Engineer: The target is the S1 motif domain of Rhizobium meliloti ribosomal protein bS1: NAVVSAEVIGVNDGGIEVRLVNHEDVTAFIRRADLSRDRDEQRPERFSVGQTVDARVTNFSKKDRKIQLSIK

The starting nanobody, numbered sequentially along its chain, is: QVQLQESGGGLVQPGGSLRLSCSASGSISSMLSVGWYRQALGKQRELVANIILEVYIEYIDSVKGRFTISRDNAKNMVYLQMNSLKPEDTAVYFCNADKVTRTVGLEWYDYWGQGTQVTVSS

Structure prediction before any mutation:
Amino acid sequence: NAVVSAEVIGVNDGGIEVRLVNHEDVTAFIRRADLSRDRDEQRPERFSVGQTVDARVTNFSKKDRKIQLSIK
Amino acid sequence: QVQLQESGGGLVQPGGSLRLSCSASGSISSMLSVGWYRQALGKQRELVANIILEVYIEYIDSVKGRFTISRDNAKNMVYLQMNSLKPEDTAVYFCNADKVTRTVGLEWYDYWGQGTQVTVSS
């Protein structure tokens, strides 16, 4: 229900960095653990820069200016 | 710059309902978040309800099930439907919006209305 479309802009060992399609000035980092419910698919390297993913908003911190996303 | 103006406050008996409206002078569809905060006399301003990225809605626990936030992007309006009102809901209610832009660096803008008084008393 709280799903946004995001474009992968970076891939590293800890997860992926994404930019929100409808809010292009907003970026977020999706941790390894949030890349899949299946532990075998929690590998950041299965994503490519330029790929679009659907991710759920799981938390928002106005104080820390951060948005948490999950692909689970 | 975006200007926010609240309306719909007033005096109501416990158990009653009010609907607050917030009119924005610009588009709210580009806002990171839109929401409502309240400040009771002698207390700090606190979150009531917030819509983030049009999809993520949060409420403070004390209003869950009683208050509903909504928005109308075409009219640049944000609403707070307040049902089953209690004396503890008495406060000035403020409309809030945050906007994020990225030109040279990340910029975070915070917009507030002037507030509308809600008073719940028997």
């Amino acid at each position: 229900n709280a799903v946004v479309s995001a474009e992968v802009i970076g891939v590293n060992d800890g997860g992926i960095e994404v930019r929100l399609v409808n809010h292009e000035d907003v970026t977020a980092f999706i941790r390894r653990a949030d890349l899949s419910r299946d532990r075998d698919e929690q590998r950041p390297e299965r994503f490519s820069v330029g790929q679009t993913v659907d991710a759920r908003v799981t938390n928002f911190s106005k104080k820390d200016r951060k948005i948490q996303l999950s692909i689970k | 710059q975006v200007q926010l103006q609240e309306s719909g406050g007033g005096l109501v008996q416990p158990g009653g309902s009010l609907r607050l409206s917030c009119s924005a002078s610009g588009s709210i569809s580009s806002m990171l978040s839109v929401g409502w905060y309240r400040q009771a006399l002698g207390k700090q301003r606190e979150l009531v309800a917030n819509i983030i990225l049009e999809v993520y809605i949060e409420y403070i626990d004390s209003v869950k099930g009683r208050f509903t936030i909504s928005r109308d992007n075409a009219k640049n309006m944000v609403y707070l439907q307040m049902n089953s009102l209690k004396p503890e809901d008495t406060a000035v209610y403020f409309c809030n919006a945050d906007k994020v832009t990225r030109t040279v660096g990340l910029e975070w803008y915070d917009y507030w209305g002037q507030g509308t008084q809600v008073t719940v008393s028997s």

Where do they meet?

Analyst: On the target's strands and adjoining loops. The binder's CDR2 loop covers a largely hydrophobic patch including target V4, L20, V57 and F60, while CDR3 reaches target D25 and K62. All structures and outcomes here are computed, with no binding measured.

Engineer: Binder Y56 rests against target A2, V57, N59 and F60. Does Y56F improve recognition?

Analyst: No, predicted recognition worsens. Contact with target N59 goes, as does binder E54's hydrogen bond to target H23. The hydroxyl may help position this version of the loop.

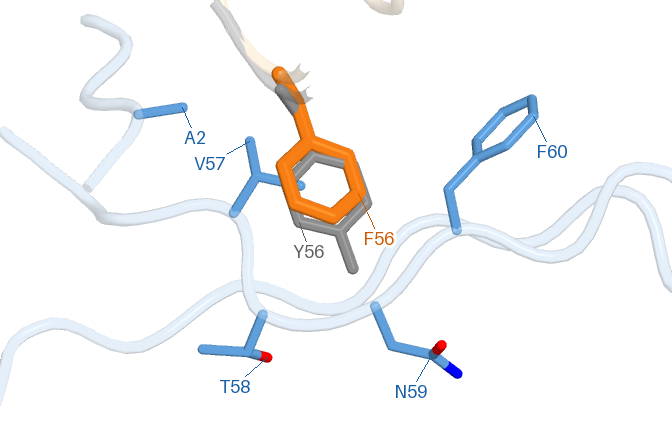
Y56F beside target A2, V57, N59 and F60, with the old side chain gray, the new orange and the target blue. In every panel, a dashed line is a polar contact in that particular model; some don't hold up in repeat predictions, and the text doesn't count them.

Engineer: Binder L32, I52 and Y56 contact target F60, and E58 grazes it. Is a design with L32V, I52V, Y56F and E58R the better binder?

Analyst: Yes, predicted better, so it becomes the parent for further substitutions. R58 hydrogen-bonds to target N59 and the F60 backbone. Those bonds may offset Y56F, though no substitution can be credited alone.

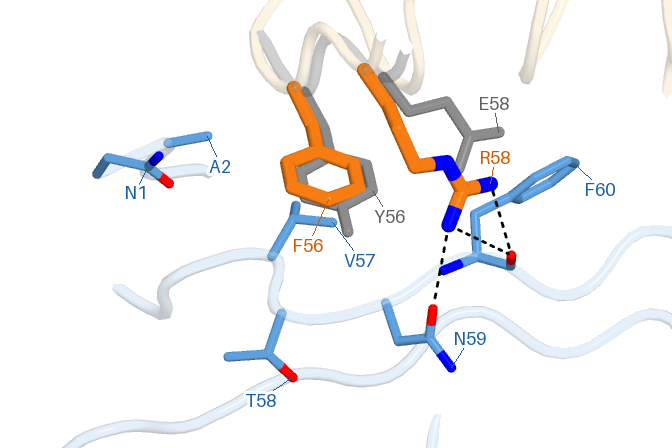
Y56F and E58R beside target A2, V57, N59 and F60.

Engineer: Binder V55 touches target A2, N96 hydrogen-bonds to target K62, and R102 to target T27 and the D25 backbone. Could V55R, N96L and R102V weaken the interaction?

Analyst: Yes, a large weakening is predicted. No reliable pose emerges, so blaming the removed polar groups is conjecture.

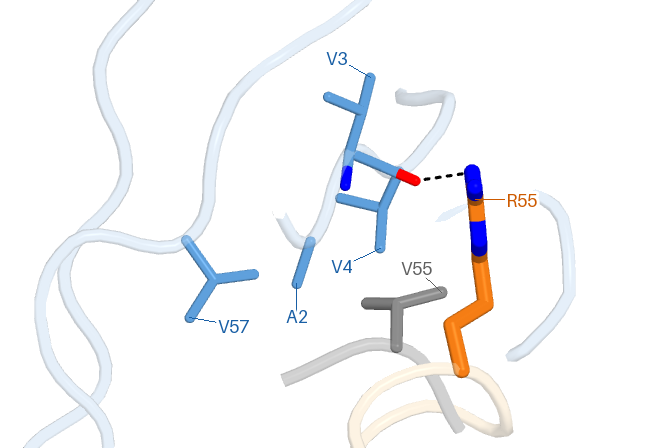
V55R beside target A2, V3, V4 and V57.

Engineer: Binder D98 and D110 form salt bridges with target K62, while T101 brushes target D25. Do D98W, T101N and D110E improve recognition?

Analyst: No, it is predicted to worsen. W98 lies against target F60 and K62, and E110 keeps its bridge, but binder N96 and W112 lose that lysine. Tryptophan may crowd them.

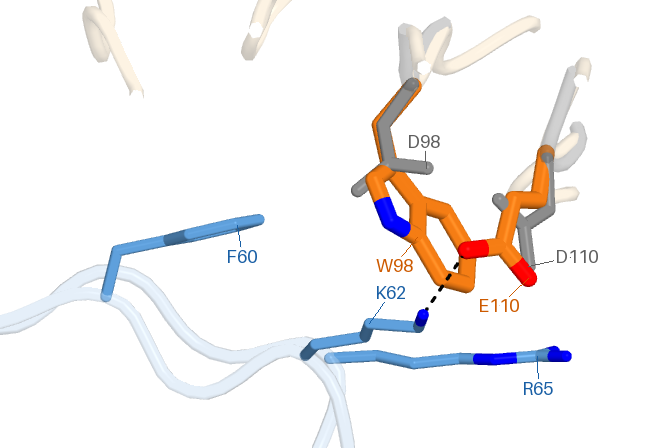
D98W and D110E beside target F60, K62 and R65.

Engineer: Binder E54 hydrogen-bonds to target H23. Is the E54Y design the better binder?

Analyst: No, predicted far worse, and it cannot be placed reliably. The bulky ring may be unable to reproduce that bond.

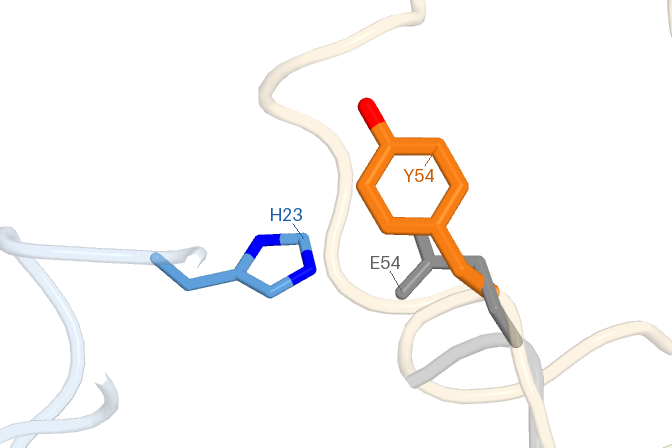
E54Y beside target H23.

Engineer: Could E54L, replacing the same hydrogen-bonding glutamate, weaken the interaction?

Analyst: Yes, predicted binding falls sharply. Leucine touches target H23 but cannot hydrogen-bond to it, and binder F56 and R58 lose target N59. A polar partner for the histidine probably steadies CDR2.

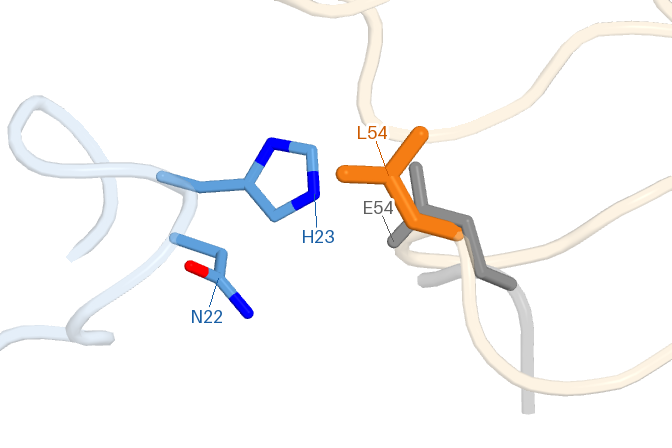
E54L beside target N22 and H23.

Engineer: Binder S29 only skims target H23. Does S29A improve recognition?

Analyst: No, predicted recognition is essentially unaffected, and the parent stays. Alanine skims it too, suggesting the hydroxyl contributes little.

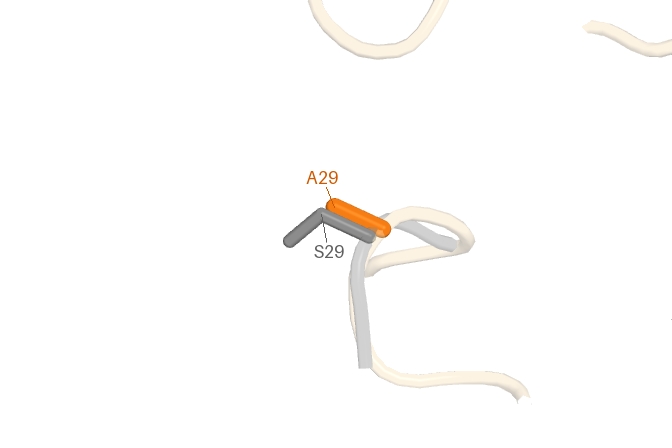
S29A, with no target residue near enough to draw.

Engineer: Binder L53 sits among target V4, L20, H23 and I67, F56 against target A2, V57 and N59, and R102 at target D25 and T27. Do L53Y, F56L and R102Y make a better binder?

Analyst: No, predicted far worse. The pose shifts, Y53 reaches target V26 and L69, and Y102 trades hydrogen bonds for contact with target F29. Both bulk and lost bonds could contribute.

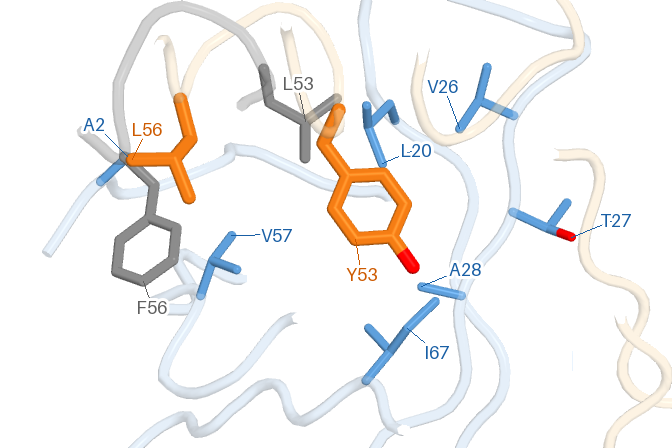
L53Y and F56L beside target A2, L20, V26, V57 and I67.

Engineer: Binder S33 lies against target F60. Could S33L weaken the interaction?

Analyst: Yes, weakening is expected. Leucine also reaches target K62, while binder W112 loses it, so space there may be limited.

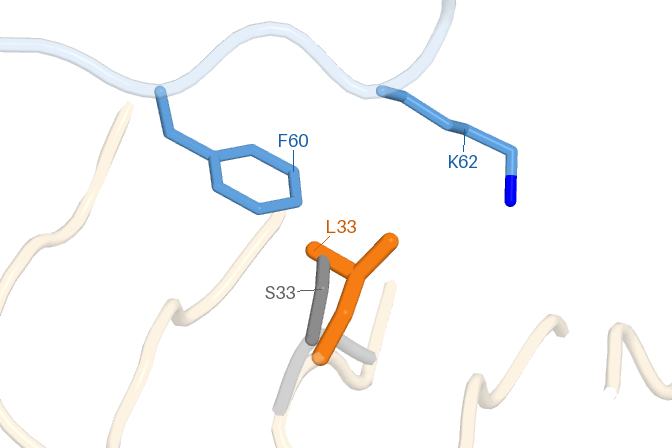
S33L beside target F60 and K62.

Engineer: Binder S33 meets target F60, D98 pairs with target K62, and R102 holds target D25 and T27. Do S33L, D98H and R102H improve recognition?

Analyst: No, predicted recognition worsens greatly, leaving no dependable pose. S33L alone costs less, so one or both histidines probably add to the loss.

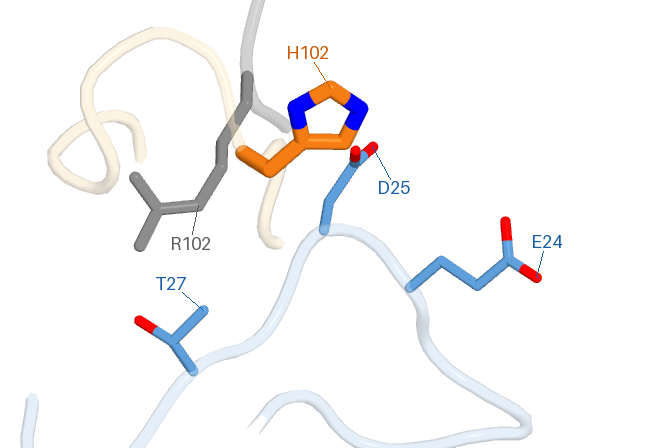
R102H overlaid on the parent's pose, beside target E24, D25 and T27.

Engineer: Is the design with only R102I, at that contact with target D25 and T27, the better binder?

Analyst: No, predicted far worse. Isoleucine still touches target D25, but both hydrogen bonds vanish. This isolates the arginine, whose long reach and hydrogen-bond donors seem to matter more than packing.

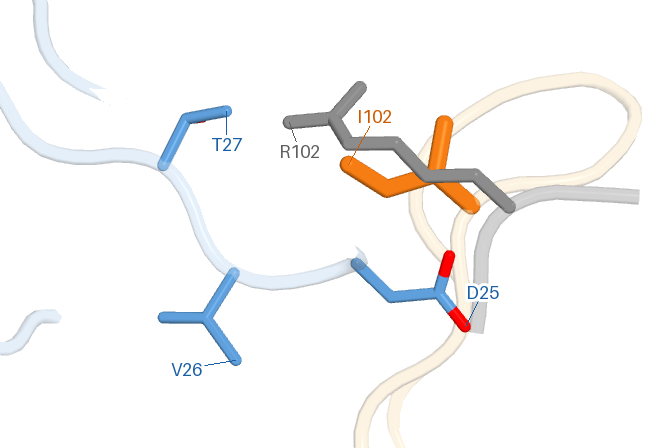
R102I beside target D25, V26 and T27.

Engineer: Binder S30 grazes target H23, E54 bonds to it, and D110 pairs with target K62. Could S30N, E54S and D110S weaken the interaction?

Analyst: Yes, that is the prediction. Both new serines hydrogen-bond to the old partners, but the salt bridge goes, and binder F56 leaves target V57 and N59. Short, neutral groups may be only partial replacements.

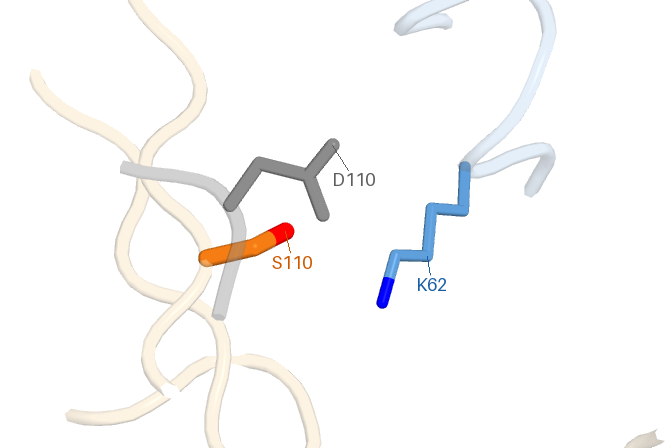
D110S beside target K62.

Engineer: Binder F56 covers target A2, V57 and N59. Does F56T improve recognition?

Analyst: No, modelled recognition worsens. Threonine hardly reaches target V57, and binder R58 loses its bond to target N59. A polar, branched side chain may sit poorly here.

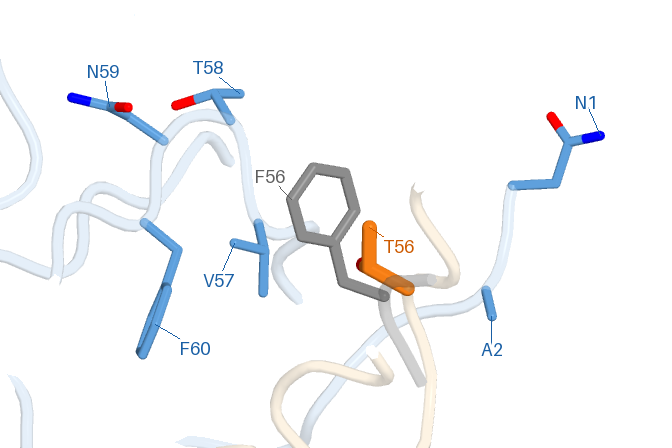
F56T beside target A2, V57 and N59.

Engineer: Binder S33 touches target F60, while L53 and F56 cover the patch around target L20 and V57. Do S33G, L53I and F56E make a better binder?

Analyst: No, predicted far worse. I53 stays on the patch, but E56 only brushes target N1 and A2, and binder R58 loses both hydrogen bonds. Charge beside a hydrophobic surface is one possible cause.

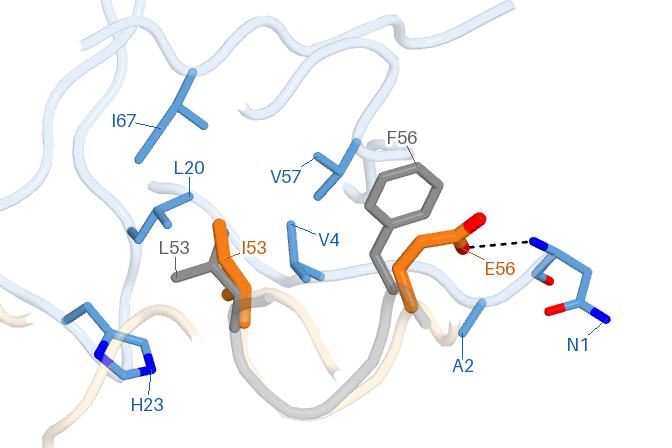
L53I and F56E beside target A2, V4, L20, V57 and I67.

Engineer: Binder T101 scarcely meets target D25. Could T101S weaken the interaction?

Analyst: Unlikely; predicted binding stays similar, and the parent is kept. Serine makes the same marginal contact, so the methyl group seems dispensable.

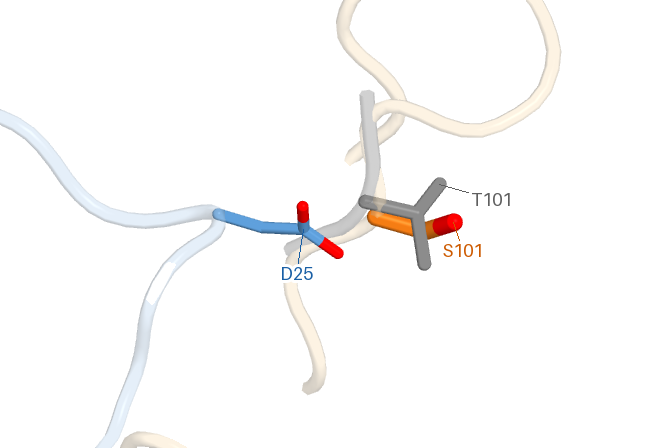
T101S beside target D25.

Engineer: Binder D98 forms a salt bridge with target K62. Does D98V improve recognition?

Analyst: Yes, predicted recognition improves, making this the parent. Valine packs against the lysine, binder Y37 gains a hydrogen bond to it, and binder R102's backbone bonds to target D25. With binder D110 still supplying charge, a compact hydrophobic neighbour may better suit lysine's hydrocarbon stem.

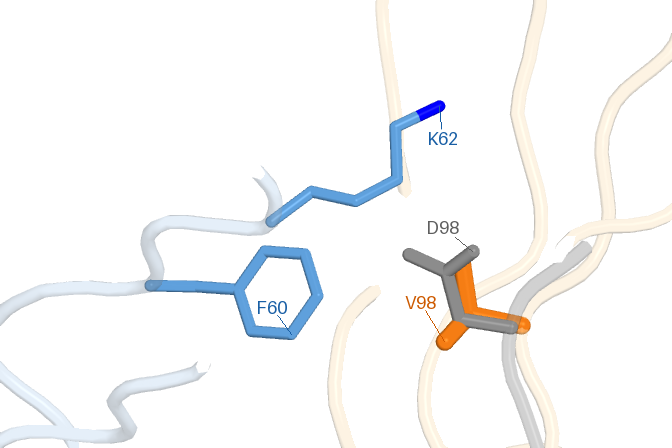
D98V beside target F60 and K62.

Engineer: Binder N96 hydrogen-bonds to target K62, T101 grazes target D25, and binder E107 has no lasting contact. Do N96D, T101S and E107Q make a better binder?

Analyst: Yes, predicted better, and all three carry forward. D96 forms a salt bridge with target K62, while the other two remain peripheral. That bridge is the likeliest explanation, though N96D is not isolated.

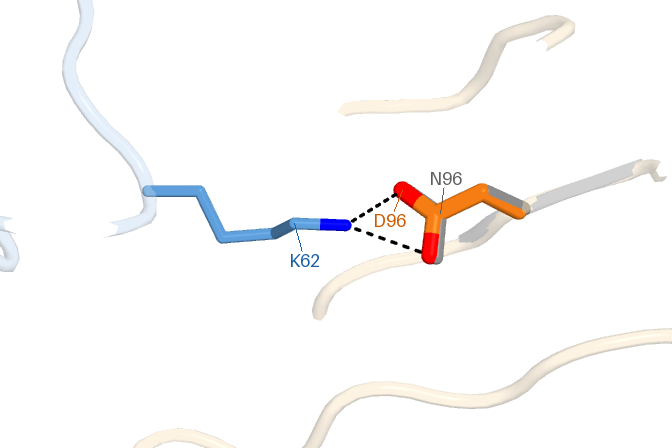
N96D beside target K62.

Engineer: Binder F56 now contacts target A2, V57, T58 and N59. Could F56A weaken the interaction?

Analyst: Unlikely; it is predicted comparable, and the parent stays. Alanine retains only target V57, so the ring appears dispensable in this parent. The contacts do not explain why.

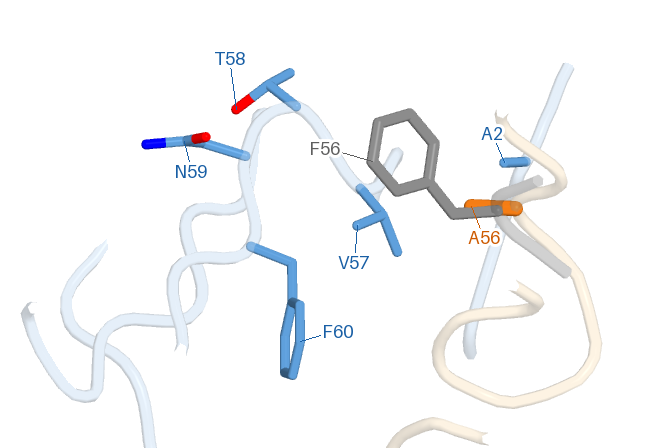
F56A beside target A2, V57, T58 and N59.

Engineer: Which design is best overall?

Analyst: The one carrying L32V, I52V, Y56F, E58R, N96D, D98V, T101S and E107Q, with a confidently modelled interface and far better predicted binding than the start: QVQLQESGGGLVQPGGSLRLSCSASGSISSMVSVGWYRQALGKQRELVANIVLEVFIRYIDSVKGRFTISRDNAKNMVYLQMNSLKPEDTAVYFCDAVKVSRTVGLQWYDYWGQGTQVTVSS

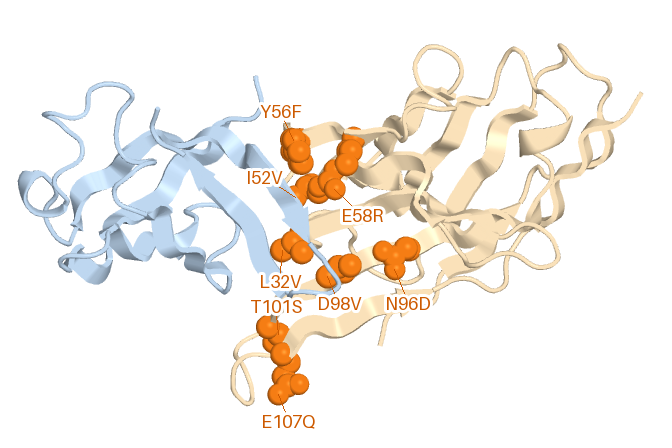
The final complex, with the target pale blue, the binder pale orange and substituted side chains as orange spheres.

Engineer: What does this target want from a binder?

Analyst: The predictions favor hydrophobic packing bordered by polar anchors. Binder L53 covers target V4, L20 and I67, while binder S33, V52 and W108 surround target F60, whose backbone bonds to binder R58. The best-supported anchors are binder E54, for target H23, and binder R102, for target D25 and T27. Target K62 appears to prefer acids at binder 96 and 110, with compact valine at 98.

They disfavor hydrophobic replacements at binder 54 or 102, leucine at 33 and threonine at 56, although alanine at 56 is tolerated in the best design. Large rings at binder 53 or 98 and negative charge at 56 also look risky, but that evidence comes only from combined substitutions.